Biochemist: The target is an archaeal protein with an antitoxin Xre/MbcA/ParS-like toxin-binding domain, and our sequence may cover just that domain. The binder is a 94-residue minibinder.

The target sequence: MYIDDLLKQDKFKELDTFLSEEMHKYAGNDLVKQMLKIWESEASARNWFYSKIIALGNKRPYDFCKEGKIKEVSNLLGRIEHGVYS

The starting binder: SNPVNLTDKEIEENGVKIVVRVMKGDRSEVARQQTIQVFNFIKKHSDEKRKDAQRLLKDFNKAWDEGDEPELFDVLLKMLLLFAPVLEPVEAAQ

Folding the sequences together gives this model.
């Protein structure tokens, strides 16, 4: 089961809103634009943003951004965009 | 009456809202106890998910007591993924 299918349900509308607002809040405008360039949809970008990533030590991009480590997430996206690694 | 006790109907209708309030930063004891009841609702209504819900509840209490915000977020999101099938969102589960 994906979180995206869950978030389409009326009972989970508040979670859907919260996750979108948190992503925009902690990632900031520039990182969101960078994610949308790579993932090509807000749903896919958000799914990545809240997923544990091996390159981030099994932490989420969200976790890094909450700690103010937005540049590390941006650098990872830059490497993904240019085909260095995932 | 106990202001922390929620009926099954209240948890079905408001469980997501309760959990999101904690994810937004509500650290009151009322919010903690209501969240525990959502975990217990999952344990009560799903033999399949009871063990996972019990493990996540232990993780929730530890993260809460330690102030481990990333872990608290992770635990709550995982719990909501367990909660959804118990509410029978047919298209996701079938």
């Amino acid at each position: 089961m994906y979180i995206d299918d869950l978030l389409k349900q009326d009972k989970f509308k508040e979670l859907d809103t919260f996750l979108s607002e948190e992503m925009h809040k902690y990632a900031g405008n520039d990182l969101v634009k960078q994610m949308l360039k790579i993932w090509e949809s807000e749903a896919s970008a958000r799914n990545w943003f809240y997923s544990k990533i091996i390159a981030l030590g099994n932490k989420r991009p969200y976790d890094f951004c909450k700690e103010g480590k937005i540049k590390e997430v941006s650098n990872l996206l830059g490497r993904i965009e240019h085909g260095v690694y995932s | 009456s106990n202001p922390v006790n929620l009926t099954d109907k209240e948890i079905e209708e408001n469980g997501v809202k309760i959990v999101v309030r904690v994810m937004k930063g509500d650290r009151s004891e009322v919010a903690r106890q209501q969240t525990i009841q959502v975990f217990n609702f999952i344990k009560k209504h799903s033999d399949e998910k009871r063990k996972d819900a019990q493990r996540l509840l232990k993780d929730f209490n530890k993260a809460w007591d330690e102030g481990d915000e990333p872990e608290l977020f992770d635990v709550l999101l995982k719990m909501l993924l367990l909660f959804a099938p118990v509410l029978e969102p047919v298209e996701a589960a079938q």

Where is the site?

Structural biologist: The binder's first and fourth helices meet a largely hydrophobic target surface, including Ile3, Leu6, Phe12, Leu15, Phe18 and Tyr50, with Lys52 and Arg60 alongside. All structures and binding changes here are computed, not measured in the lab. Each candidate is compared with the reference, the best design so far.

Biochemist: Does L87N in the binder cost us any binding?

Structural biologist: No, predicted binding holds. Leu87, on helix 4, rests against the target's Phe12, while asparagine finds no lasting partner, so that contact seems dispensable. The reference is unchanged.

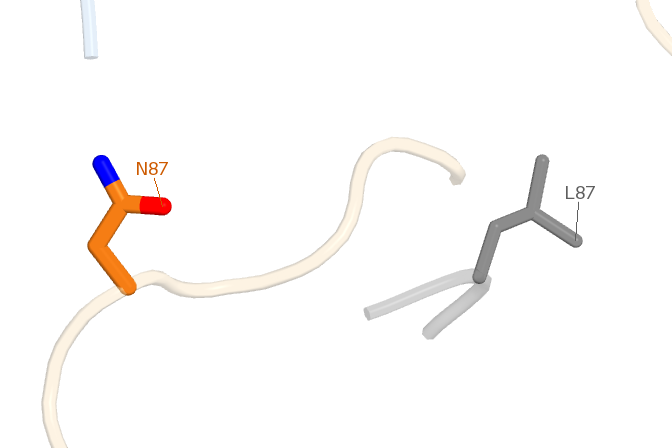
L87N, with no target residue near enough to draw; close-ups show old side chains gray, new ones orange and target residues blue. Dashes in these pictures mark polar contacts in a single prediction; the description keeps to bonds found in a majority of the models.

Biochemist: Would you expect P3L to help engage the target?

Structural biologist: Yes, it should help, and it becomes the reference. Neither proline nor leucine at this binder loop position keeps contact with the target, so the contacts don't explain the gain.

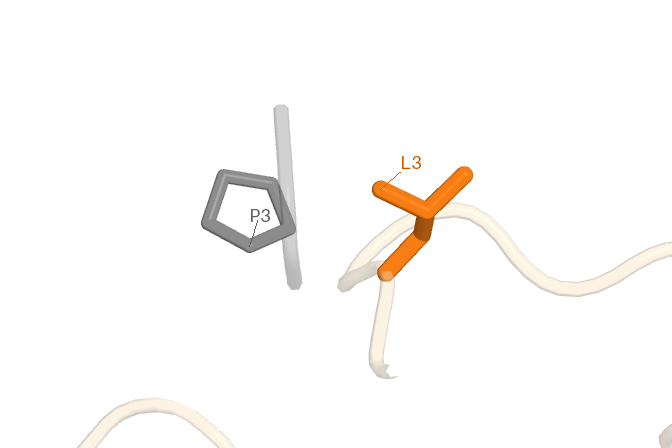
P3L, with no target residue close enough to show.

Biochemist: Does L81F improve binding, or is it a liability?

Structural biologist: It improves predicted binding. Leu81, on helix 4, touches the target's Met1 and Leu6; phenylalanine also reaches Tyr2 and Ile3. The broad ring probably covers this hydrophobic patch more fully, although the binder's Phe73 loses the target's Phe18. We carry it forward.

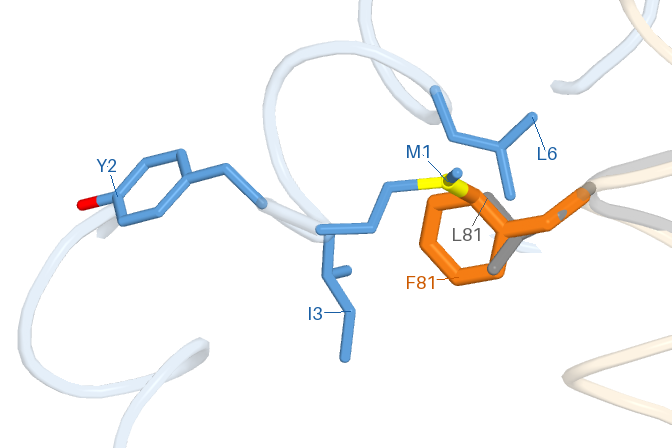
L81F beside target Met1, Tyr2, Ile3 and Leu6.

Biochemist: What's the effect of E88K?

Structural biologist: Negative, by prediction. Glu88, in a binder loop, grazes the target's Lys11, whereas lysine grazes Gln9. Reversing the charge near Lys11 may be unfavorable, but such faint contacts are thin evidence. We keep glutamate.

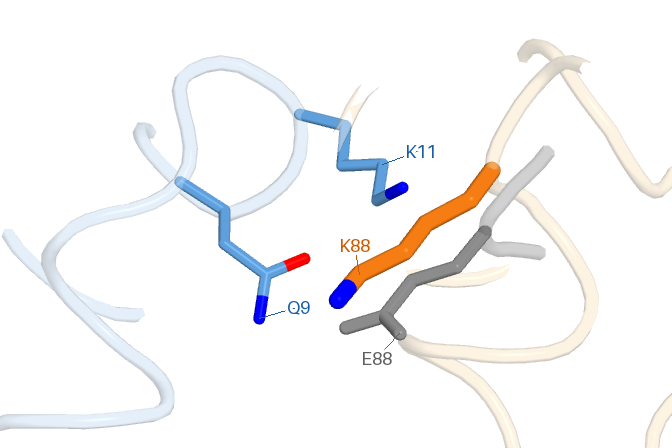
E88K near target Gln9 and Lys11.

Biochemist: Will the target be bound less tightly after F81P with E88M?

Structural biologist: Yes, much less tightly in the model, so both are dropped. Of the ring's target partners, Pro81 retains only Leu6, and Met88 just brushes Gln9. Proline also tends to disrupt helices, making it the likelier culprit, though neither mutation is tested alone.

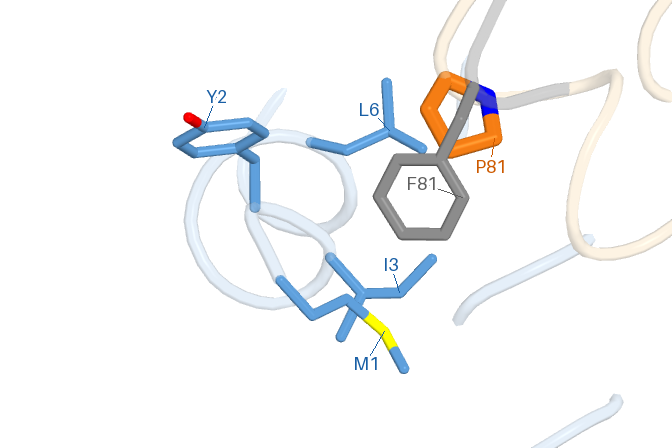
F81P with target Met1, Tyr2, Ile3 and Leu6.

Biochemist: Tag P70T as better, worse or a tie.

Structural biologist: Far worse, as predicted. Pro70, on helix 4, only skims the target's Asp63, yet with threonine the binder can't be placed reliably. That small contact doesn't account for the drop. The reference stands.

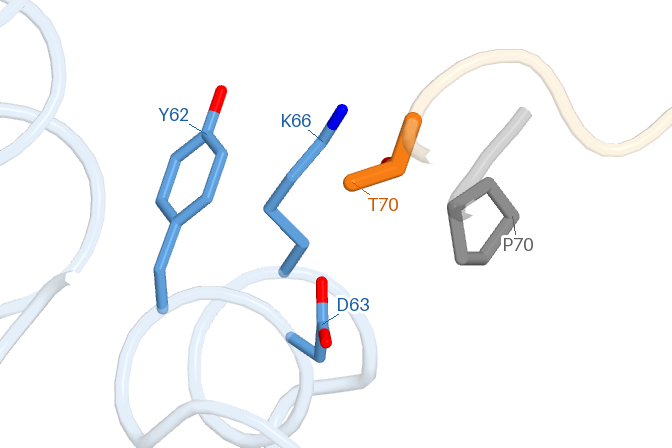
P70T overlaid on the reference pose, near target Tyr62, Asp63 and Lys66.

Biochemist: Does D74V cost us anything?

Structural biologist: Yes, a great deal of predicted binding. Asp74, on helix 4, forms salt bridges with the target's Lys52 and Arg60. Valine cannot pair with either charge, which plausibly explains why no dependable pose emerges. Aspartate stays.

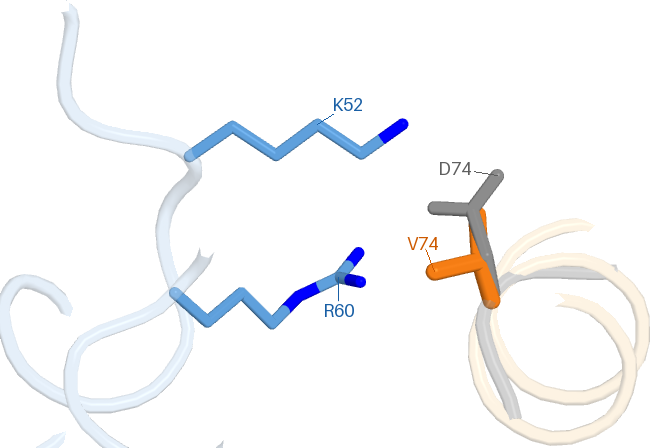
D74V overlaid on the reference pose, with target Lys52 and Arg60.

Biochemist: Would you expect P70T together with K78Q to help?

Structural biologist: Yes, the pair should help, and both enter the reference. Thr70 sits against the target's Asp63, which proline only skimmed. Lys78, on helix 4, lies near the target's Lys52, so neutral glutamine presumably relieves repulsion, despite making no stable contact itself. K78Q is all that separates this candidate from P70T alone, but whether threonine adds anything remains open.

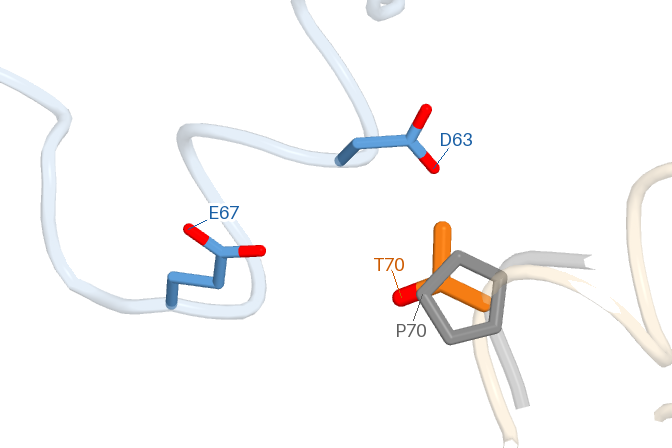
P70T in the double mutant, near target Asp63 and Glu67.

Biochemist: Is M23Q with K24I an improvement or a liability?

Structural biologist: A serious predicted liability, and we discard it. On helix 1, Met23 lies against the target's Leu15 and Phe18, and Lys24 against Phe18. The candidate has no trustworthy pose. Polar glutamine may suit that greasy surface poorly, but either mutation could be responsible.

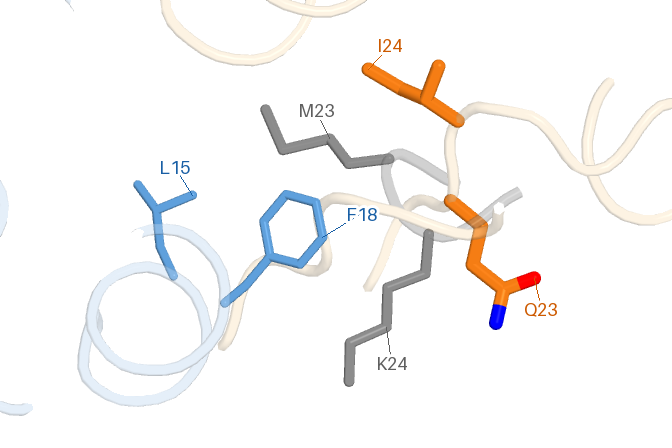
M23Q and K24I overlaid on the reference pose, with target Leu15 and Phe18.

Biochemist: And the effect of E88D, briefly?

Structural biologist: Strongly negative in the prediction, so Glu88 remains. Neither acid holds a contact with the target here, and the charge is unchanged, leaving the loss unexplained.

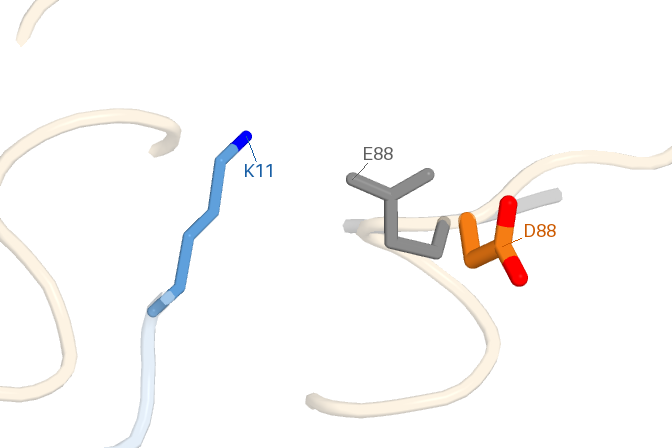
E88D near target Lys11.

Biochemist: Will the target be held less tightly after K24L?

Structural biologist: Yes, far less tightly, the model suggests. Lys24 leans on the target's Phe18, while leucine leaves the binder's placement uncertain. Lysine's long, flexible chain may lie along the ring with its charge in water, which branched leucine or isoleucine cannot imitate. We retain lysine.

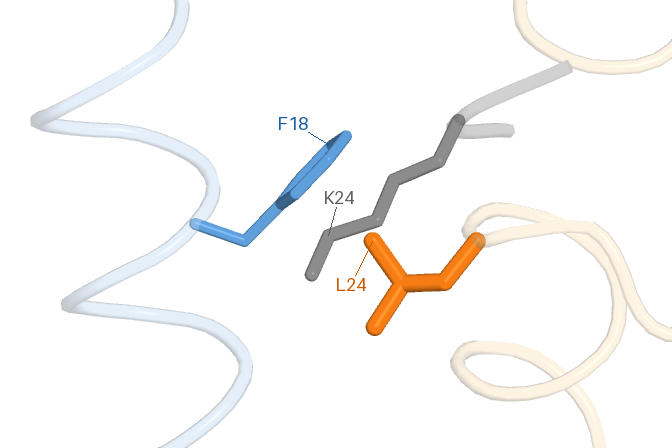
K24L with target Phe18.

Biochemist: Better, worse or a tie for V16I with F81Y?

Structural biologist: Predicted worse. Ile16, on helix 1, meets the target's Lys11 and Phe12 just as valine does. Tyr81 keeps phenylalanine's partners and adds hydrogen bonds to the backbone of Tyr2 and Ile3, while the binder's Lys24 gains a salt bridge to the target's Glu14. However, the binder's Val20, Leu80 and Leu87 lose Phe18, Leu15 and Phe12, respectively. The lost packing may outweigh the polar gains, though I can't assign it to either mutation. Neither is kept.

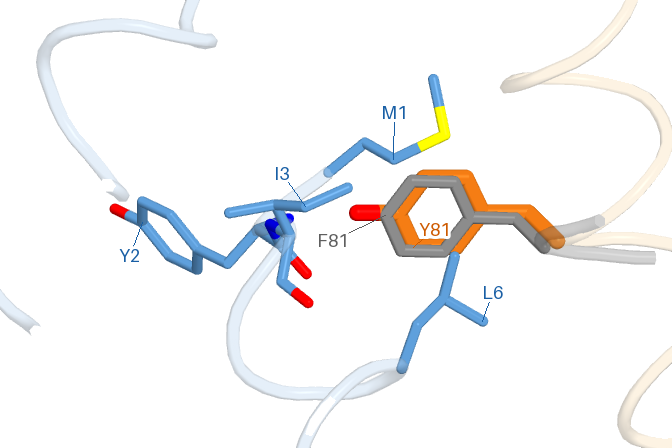
F81Y with target Met1, Tyr2, Ile3 and Leu6.

Biochemist: Do F73W and E88D together cost us binding?

Structural biologist: Yes, the computed loss is large, with no reliable pose, and the reference stands. Phe73, on helix 4, nestles among the target's Leu19, Tyr50 and Tyr62, while Glu88 has no regular partner. Tryptophan might be too bulky, but E88D alone already does heavy damage.

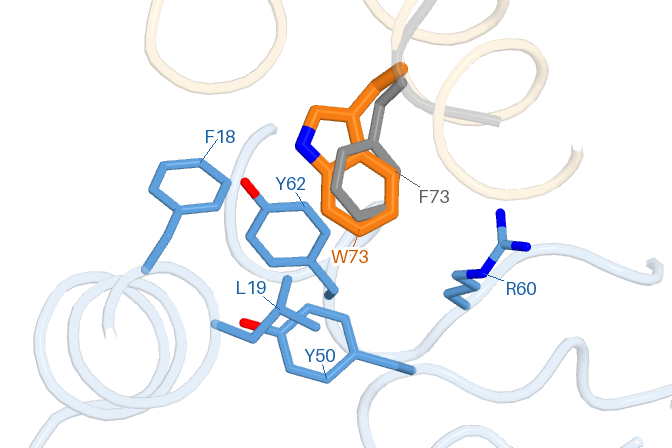
F73W overlaid on the reference pose, with target Phe18, Leu19, Tyr50, Arg60 and Tyr62.

Biochemist: Would you expect A84I to help?

Structural biologist: No, it should hinder engagement badly. Ala84, on helix 4, touches the target's Phe12, and isoleucine adds Ile3 and Leu6. But other contacts shift: the binder's Met23 loses Leu15, Leu80 loses Phe12, and Phe73 trades Leu19 for Phe18. The extra bulk probably pushes the helices out of their fit, so alanine stays.

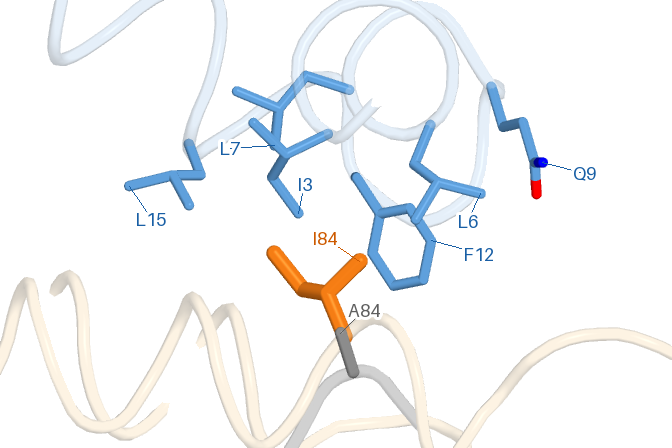
A84I among target Ile3, Leu6, Leu7, Gln9, Phe12 and Leu15.

Biochemist: Is F73W with L77W a gain or a liability?

Structural biologist: A major liability in the model, and neither is adopted. Trp73 keeps phenylalanine's target partners and adds Arg60. One helical turn along, Leu77 touches the target's Ile3, while Trp77 also reaches Leu19 and Tyr50. Meanwhile, the binder's Phe81 loses Tyr2. Two large rings may overcrowd this surface, though their separate effects are unknown.

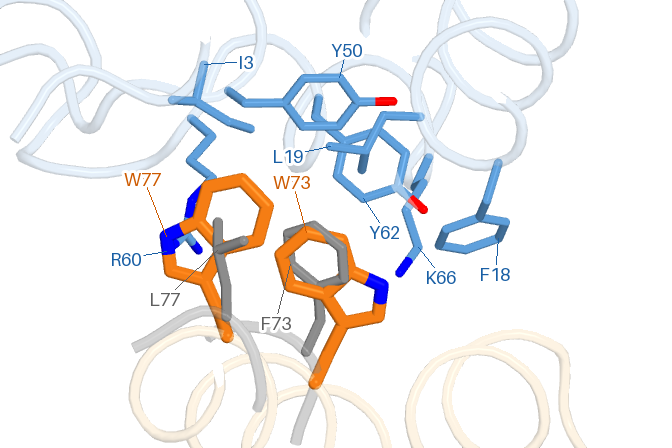
F73W and L77W with target Ile3, Phe18, Leu19, Tyr50, Arg60, Tyr62 and Lys66.

Biochemist: What's the effect of F81L?

Structural biologist: Negative, as modelled. Leucine holds only the target's Met1, giving up Tyr2, Ile3 and Leu6. This mirrors the earlier gain and supports the idea that the ring's coverage matters. Phenylalanine stays.

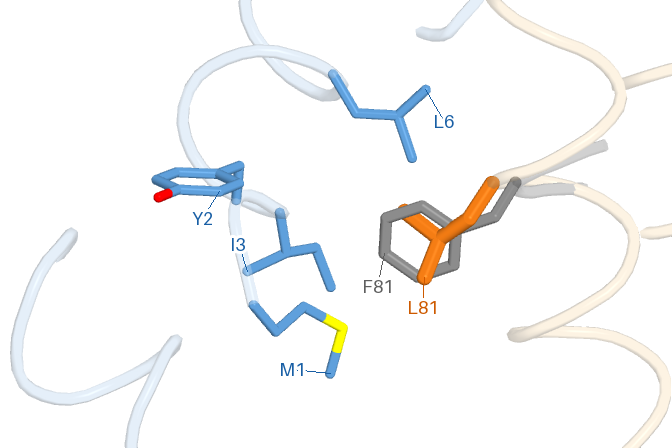
F81L beside target Met1, Tyr2, Ile3 and Leu6.

Biochemist: Which design comes out best?

Structural biologist: The one carrying P3L, P70T, K78Q and L81F. It is predicted to bind far better than the starting binder, with a confidently modelled interface.

Its sequence: SNLVNLTDKEIEENGVKIVVRVMKGDRSEVARQQTIQVFNFIKKHSDEKRKDAQRLLKDFNKAWDEGDETELFDVLLQMLFLFAPVLEPVEAAQ

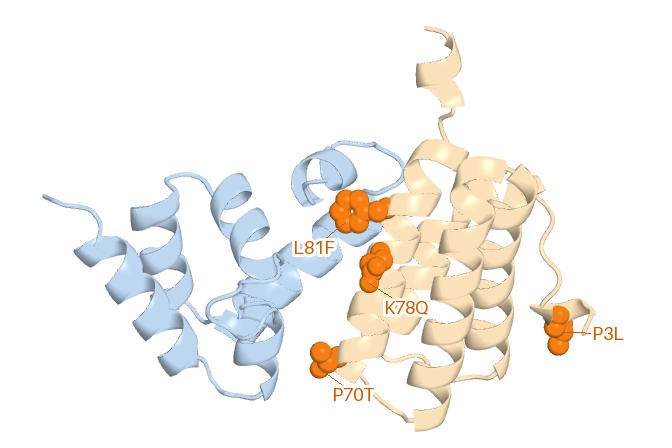
The final complex, with the target pale blue, the binder pale orange and side chains changed from the start as orange spheres.

Biochemist: So what does this target want from a binder?

Structural biologist: The predictions favor close hydrophobic packing with well-placed charge. On the binder's helix 4, that means Phe81 over the target's N-terminal patch, a small Ala84 against Phe12, and acidic Asp74 facing Lys52 and Arg60. They also favor neutral Gln78 near Lys52, at least alongside Thr70. Phe73, Leu77 and Leu80 complete that helix's packing, while Val16, Val20, Met23 and Lys24 on helix 1 cover the target from Lys11 to Phe18. Leu3 and Glu88 in the binder's loops are preferred for unclear reasons, and position 87 tolerates asparagine.

They argue against losing the acid at 74, shrinking the ring at 81, putting leucine at 24, or adding bulk at 84 or at 73 and 77 together. On this surface, extra contacts can come at the expense of the existing fit.